Target, a transcription initiation protein (possibly just one domain of it): MSGVRFPPPAPRLFRSSALTPLPKRRAIAHAAGMTKYLISFPSAAMQVSPEDLPAVGDAARAVIEEAKAAGVYVFGGGIHEGVAPVRVSADGAVSAEIYPGSHLDGGFTVLELPSRDAAIAWSRKMATACQCDQELREFMYDPAS

Starting binder, a 79-residue minibinder: QSIREIVREFIDIVRLLRELNSSGSNSPSARRQRRQIERQYRELERRLRRAERNDDDIDWWDFIIIRQLMREMRSLMSR

In silico complex, binder last:
Amino acid sequence: MSGVRFPPPAPRLFRSSALTPLPKRRAIAHAAGMTKYLISFPSAAMQVSPEDLPAVGDAARAVIEEAKAAGVYVFGGGIHEGVAPVRVSADGAVSAEIYPGSHLDGGFTVLELPSRDAAIAWSRKMATACQCDQELREFMYDPAS
Amino acid sequence: QSIREIVREFIDIVRLLRELNSSGSNSPSARRQRRQIERQYRELERRLRRAERNDDDIDWWDFIIIRQLMREMRSLMSR
């Protein structure tokens, strides 16, 4: 019966992502040449007939499941267009006037991939599924992420 | 009450309004039908808001689809 030894007390210095002496997940991915990419489309780019929208949704879900199965999926979401964005100031002021040119809507997917060529290939899969072009952006490495 | 039913109903009313607009008719009958479709659209909006509050299994692709349908409806109603 080996359960009599407690592990060390909960690490005092660490949050969930920093709980271990092992390298953080992001540091491991960076050392392996992995980079995070943002693949997105604005709502207006999707010009699909109403009758085809359920099939587009199914195809897009299938691409996301493929990315999860490949272990490269980080996050995906749609901007909730029914909730107005706000600008928040350090003093707590909340304004409906967001910065000019900061219009964001549509769908956003973050993948972690070994190269820009891989990211373009995944973007093509999303473009086919969504029936609209995808915008590809690359995140800079951040050891704190 | 499922999100699939809401989507199907949105698609149906988009179809109906599209057909009505393409007819070019402004008869009293066509105006009544347009008002009926607009009432159905507002009822669907209320049902969607209720579904959102009640934690139905709505994923973000469902929201993308519904937002596209709502954009089409607003375009058709402005004609």

The target's site combines a hydrophobic patch (F41, M46, L53, P50, P54, M126, C130), a glycine-rich stretch of strand (G76 to G78) and charged residues such as E51, R61 and E81. The binder meets it mainly with helix 3, where W60 lies over the glycines and W61, I64, I65 and L69 cover the hydrophobic patch. Its helix 1 runs past target P50, E51 and P54.

Nothing here comes from an assay: the structures and the effects on binding are all model predictions. Each candidate is built on the best design so far, which I call the baseline. Mutations always refer to the binder.

## Candidate 1: E72Q

With E72Q, predicted binding improves greatly over the baseline. The glutamate, on helix 3, only grazes target P50, whereas the glutamine hydrogen-bonds to the backbone of target V48. Binder I11 also loses contact with target E51. The likely benefit is the removal of a negative charge from a spot near a proline and a backbone carbonyl, where a neutral side chain sits more comfortably. E72Q joins the baseline.

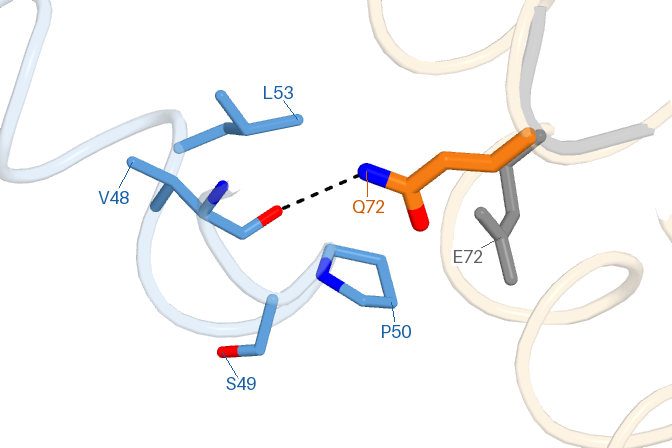
E72Q beside target V48, S49, P50 and L53, with the old side chain gray, the new one orange and target residues blue. Throughout, dashed lines are the polar contacts of just the one model drawn; the discussion ignores those that don't recur across predictions.

## Candidate 2: I11V

The binder is altered by I11V, and its predicted grip stays about as it was. Valine is one carbon smaller but still reaches target P50 and P54 from helix 1, so the extra carbon seems dispensable. Contacts shift a little along helix 3, with binder I65 now touching target V56. The baseline keeps I11.

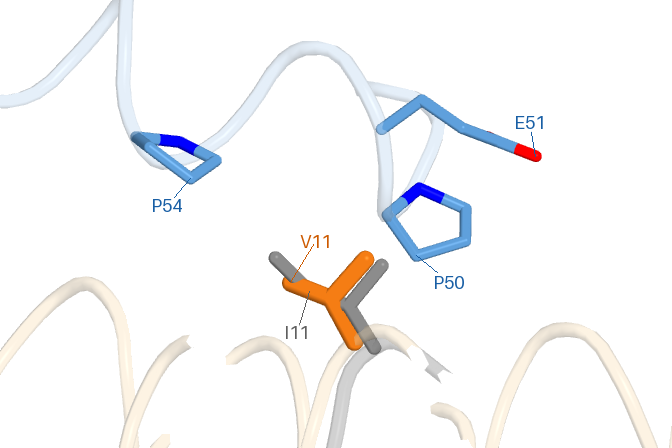
I11V with target P50, E51 and P54.

## Candidate 3: I64P

Under I64P, the interface is expected to become far weaker. The binder's isoleucine rests against target F41 and M46, and with proline there the model cannot place the binder reliably. Proline lacks the backbone NH that a helix needs, so it probably distorts the main binding helix as well as giving up hydrophobic contact. The mutation is dropped.

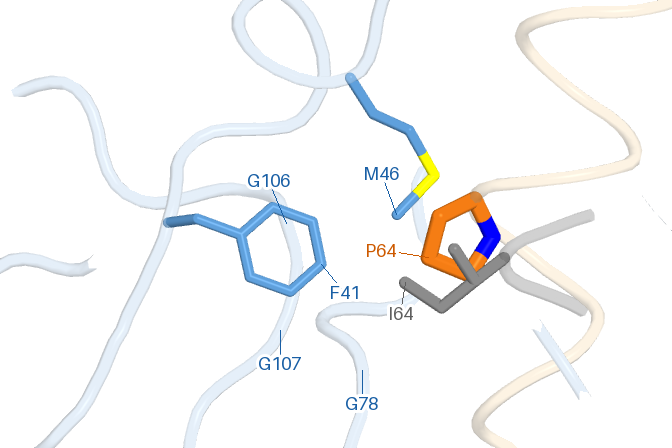
I64P with target F41, M46, G78, G106 and G107.

## Candidate 4: D62Y

Judged against the baseline, the D62Y variant's modelled hold is far looser. The aspartate, early in helix 3, forms a salt bridge with target R61. The tyrosine version has no dependable bound arrangement, so there are no new contacts to inspect. My guess is that a large aromatic ring fits poorly where a short polar group meets the arginine. D62 stays.

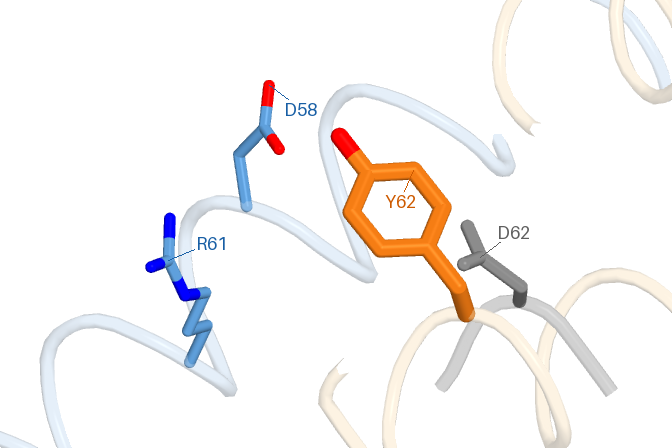
D62Y with target D58 and R61.

## Candidate 5: R67Q

R67Q improves computed binding over the baseline. In the baseline structure, this helix 3 arginine only brushes target H80, E81 and G82. Glutamine lies against target E81 and hydrogen-bonds to the backbone of target I79 and E81, which suggests that a shorter, neutral amide suits this loop better.

Binder R71 also gains a salt bridge to target E81, and binder I65 reaches target G57. The baseline is now E72Q+R67Q.

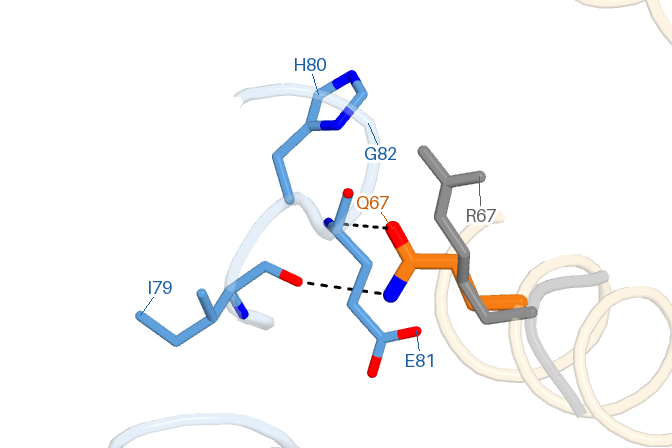
R67Q with target I79, H80, E81 and G82.

## Candidate 6: I11V

I11V, made on the updated baseline, leaves the predicted grip essentially unchanged. Both side chains again touch target P50 and P54. Binder R4 gains a salt bridge to target D58 but also comes close to the like-charged target R61, and those effects may offset each other. The mutation is not carried forward.

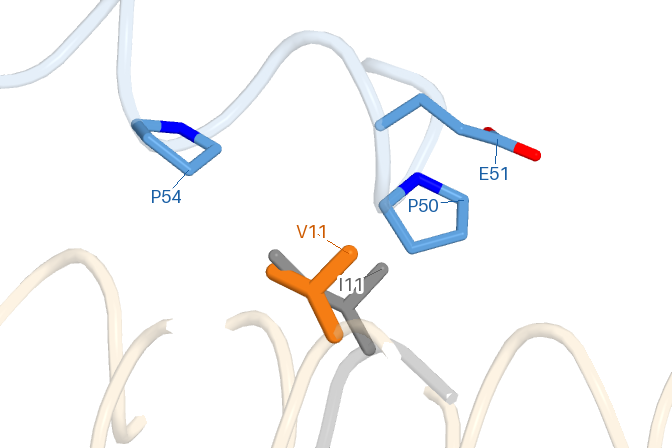
I11V alongside target P50, E51 and P54.

## Candidate 7: I65V

Under I65V, the modelled interface is neither stronger nor weaker. Isoleucine reaches from helix 3 to target L53 and G57, while valine retains only L53. The glycine contact apparently adds little as long as a hydrophobic side chain still meets the leucine. I65 stays.

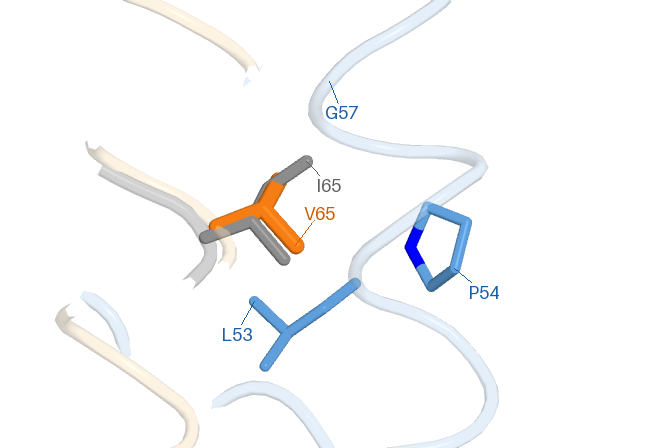
I65V with target L53, P54 and G57.

## Candidate 8: R18Q+E52R+D56P

Against the baseline, the R18Q+E52R+D56P variant's predicted hold is about equal. On helix 1, R18 touches target P50 and pairs with target E51, while glutamine loses the salt bridge and barely reaches the proline. On helix 2, E52R turns a glancing contact with target H80 into a hydrogen bond. Binder loop position 56 has no lasting target contact either way.

A loss and a gain may cancel here, or each may be minor. None of the three is kept.

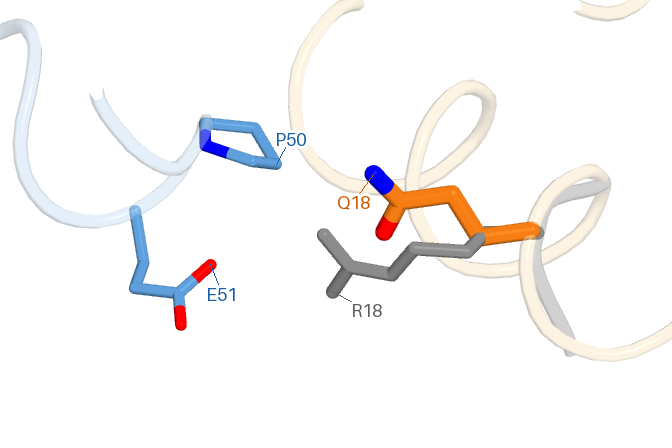
R18Q with target P50 and E51.

## Candidate 9: Q67N

With Q67N, predicted binding holds steady. The shorter asparagine keeps the hydrogen bond to the backbone of target I79 and still leans on target E81, but it loses the bond to the E81 backbone. Either neutral amide seems able to serve this loop, even without that bond. The baseline retains Q67.

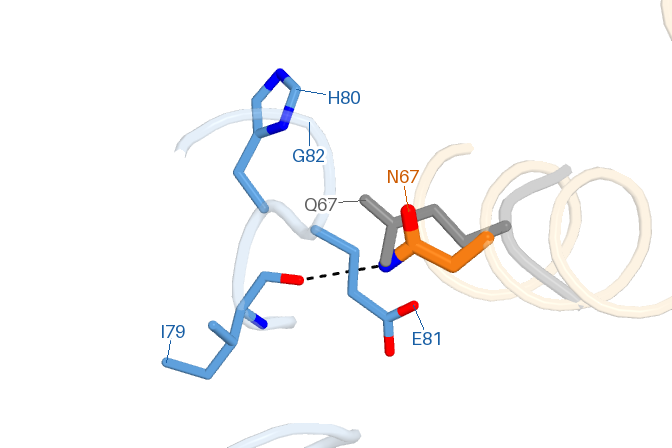
Q67N with target I79, H80, E81 and G82.

## Candidate 10: N21V

The binder takes N21V, and its computed grip stays much the same. Neither side chain at this helix 1 position makes steady contact with the target, so the added hydrophobic surface has nothing there to bury itself against. Binder R18 slips off target P50 at no evident cost. N21 remains.

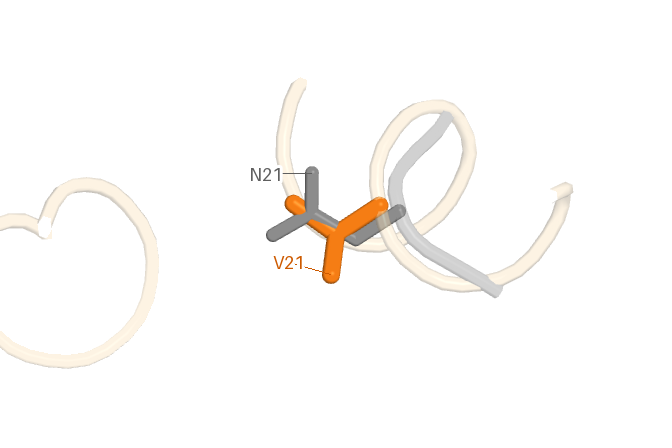
N21V, with no target residue close enough to be drawn.

## Candidate 11: D57G

Under D57G, the interface is expected to be about as strong as before. This binder residue sits in the loop leading into helix 3 and does not engage the target as either aspartate or glycine. Removing its charge and loosening its backbone appear to matter little. The baseline is unchanged.

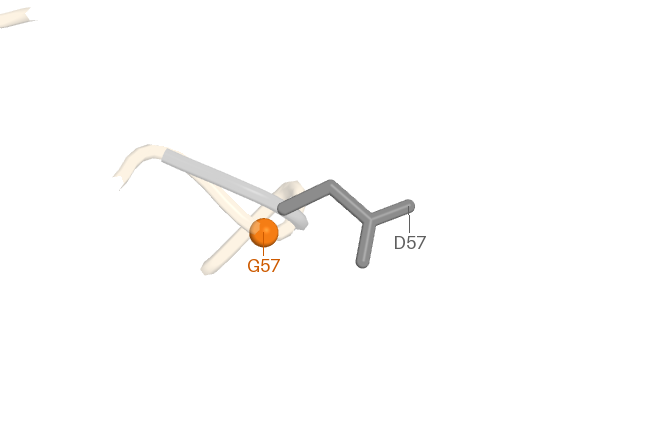
D57G, with no target residue near enough to show.

## Candidate 12: L69W

Compared with the baseline, the L69W variant's predicted hold is far looser. Leucine on helix 3 fits against target P50 and L53, and tryptophan keeps those contacts and extends to P54. However, binder I11 loses target P54, and binder R15 loses both its packing and its salt bridge with target E51.

The big ring probably crowds helix 1 off its part of the site, so one residue's gain comes at its neighbours' expense. L69 stays.

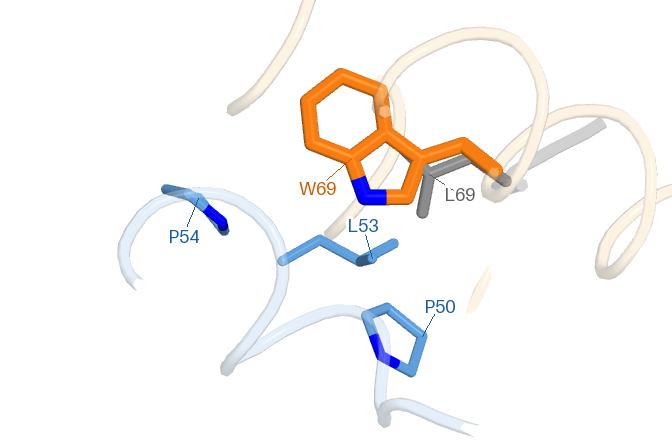
L69W with target P50, L53 and P54.

## Candidate 13: D62S

D62S keeps modelled binding level with the baseline. The salt bridge to target R61 becomes a hydrogen bond from serine to the same arginine. Read alongside D62Y, this suggests that the position needs a small polar side chain more than it needs a negative charge. D62 is retained.

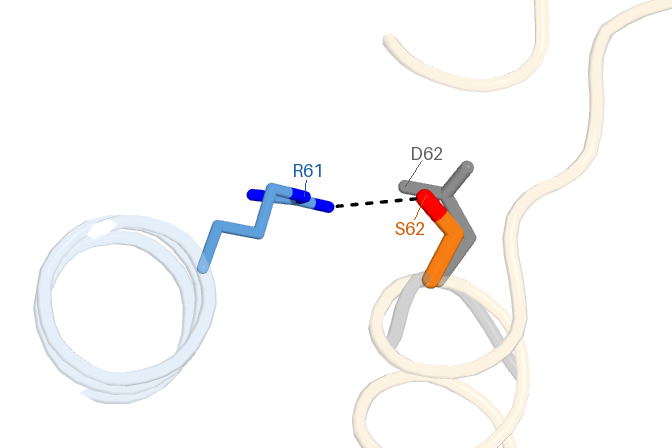
D62S with target R61.

## Candidate 14: Q72M

The binder is changed by Q72M, which leaves its predicted grip about where it was. Methionine gives up the hydrogen bond to the backbone of target V48 and settles against target P50 instead, while binder I65 loses target G57.

Glutamine and methionine do equally well, and glutamate does far worse, so being uncharged looks more important here than that particular hydrogen bond. Q72 stays.

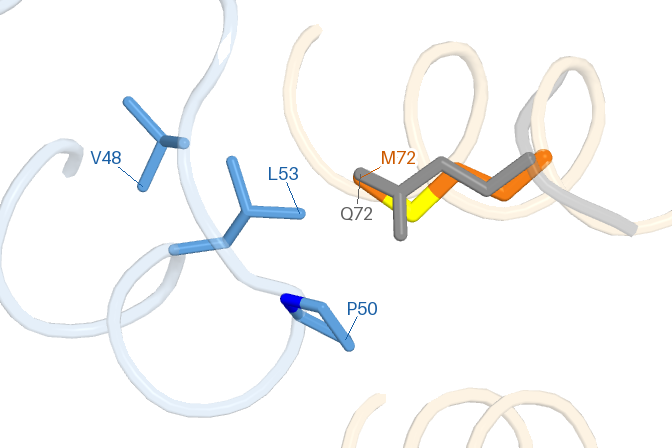
Q72M with target V48, P50 and L53.

## Candidate 15: I11L+R71K+R74E

Under I11L+R71K+R74E, the computed interface becomes far weaker. Leucine at 11 still touches target P50 and P54, though binder R15 no longer packs against target E51. On helix 3, lysine at 71 keeps the salt bridge to target E81 but loses the arginine's contact with target S43. R74 only skims target E81, and its glutamate replacement makes no steady contact.

These modest shifts don't readily explain so large a drop. A new negative charge near target E81 is one possibility, but the three mutations cannot be separated. All are discarded.

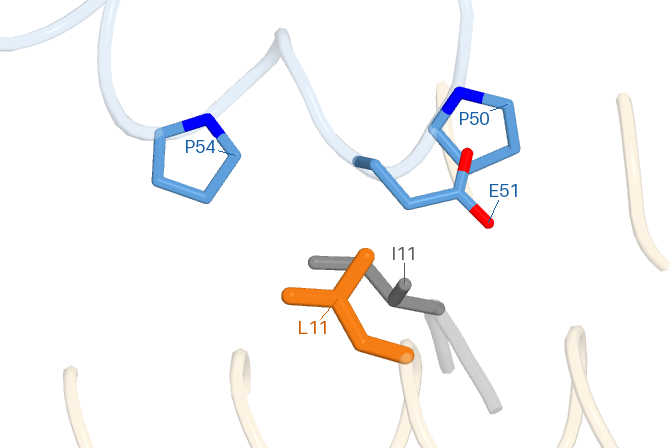
I11L with target P50, E51 and P54.

## Candidate 16: I11V+R15V+W60E

Judged against the baseline, the I11V+R15V+W60E variant's predicted hold is firmer. V11 keeps target P50 and P54. V15 gives up the arginine's salt bridge with target E51 but lies against both E51 and P50. At the start of helix 3, tryptophan spans target G76, G77 and G78, whereas glutamate touches only G77.

Elsewhere, binder V7 reaches target P54, and binder R4 pairs with target D58 while approaching target R61. Binder R18 loses target P50, and binder W61 loses target R61.

Smaller side chains may let helix 1 sit more snugly over the prolines, though the contacts give no clear reason why losing the tryptophan is tolerated. I11V alone is neutral on this baseline, so the gain probably involves the other mutations, but neither can be singled out. All three enter the baseline.

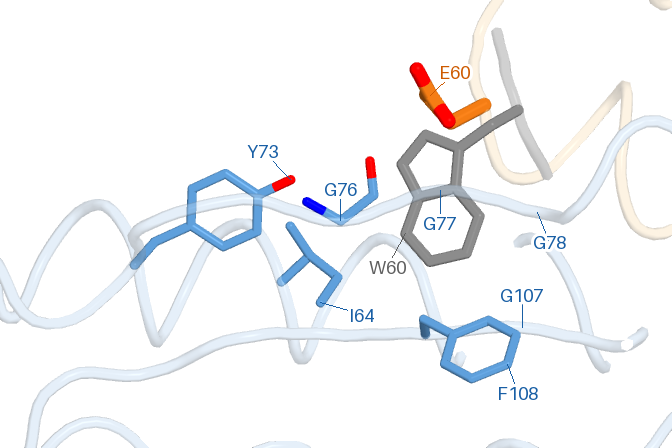
W60E with target I64, Y73, G76, G77, G78, G107 and F108.

## Candidate 17: R49E+I65V+Q68M

With R49E+I65V+Q68M, predicted binding holds steady. Binder position 49, on helix 2, has no stable target contact with either charge. V65 keeps target L53 but loses target V56 and G57. Methionine at 68 trades the hydrogen bond to the backbone of target S43 for packing against that residue, and still meets target M46 and L53. Binder W61 loses target I64.

Nonpolar contact may be standing in for the hydrogen bond, although Q68M is not tested alone. The baseline stays put.

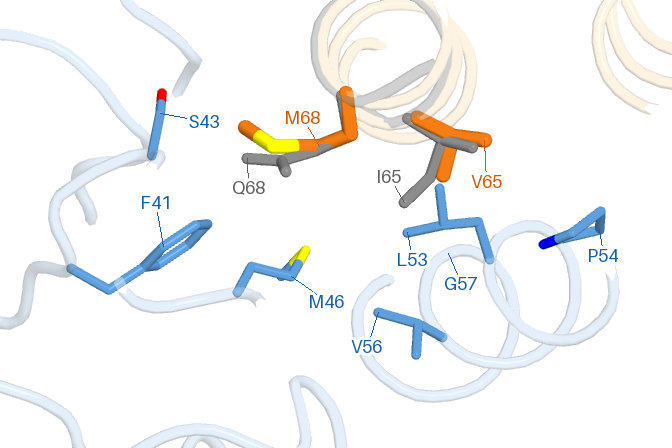
Q68M and I65V with target F41, S43, M46, L53, P54, V56 and G57.

## Candidate 18: L16Q

The binder is altered by L16Q, and its modelled grip is about the same. Neither leucine nor glutamine at this helix 1 position holds a contact with the target, which is probably why the change in polarity hardly registers. It is not adopted.

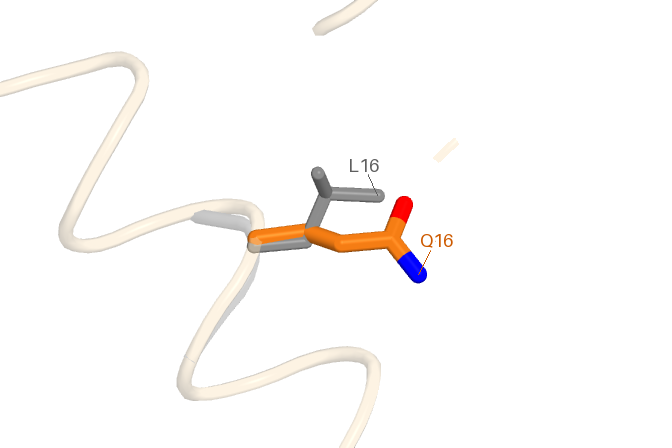
L16Q, with no target residue within drawing range.

## The resulting design

The best design overall is candidate 16, which carries I11V+R15V+W60E+R67Q+E72Q. It is predicted to bind far better than the starting binder, and the model is confident about its interface.

Final binder: QSIREIVREFVDIVVLLRELNSSGSNSPSARRQRRQIERQYRELERRLRRAERNDDDIDEWDFIIIQQLMRQMRSLMSR

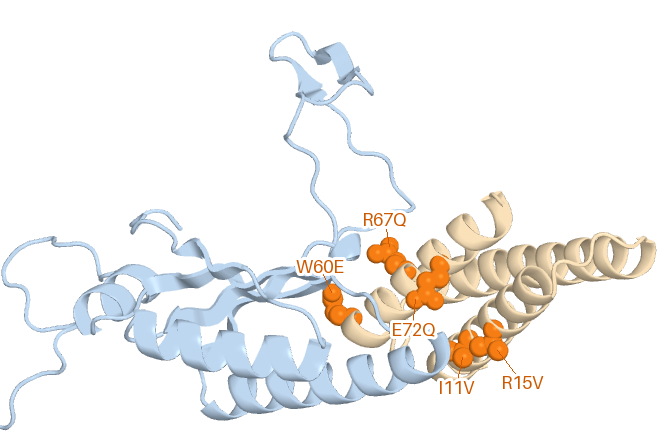
The whole final complex, with the target pale blue, the binder pale orange and the side chains that differ from the start as orange spheres.

## What this target wants

The predictions favor an intact helix 3 with hydrophobic side chains of the right size. Binder W61, never mutated here, nestles among target F41, A60, I64, M126 and C130. Binder I64 ends up over target G78, and I65 and L69 cover target L53, with valine also acceptable at 65.

Beside the target's loops, they favor neutral side chains: glutamine or asparagine at binder 67 for the backbone around target I79, and glutamine or methionine at 72, near target V48 and P50. Binder Q68 bonds to the backbone of target S43. Position 62 suits a small polar residue facing target R61, and the best design keeps R71 and R74 paired with target E81.

On helix 1, the favored design lays valines at 7, 11, 14 and 15 across target P50 and P54. Its V11, V15 and E60 are supported as a set, while changes at the non-contacting binder positions 16, 21 and 57 offer no predicted gain.

The changes to avoid, going by the predictions, are proline at 64, a bulky aromatic such as tyrosine at 62 or tryptophan at 69, a return to glutamate at 72 or arginine at 67, and the combination I11L+R71K+R74E.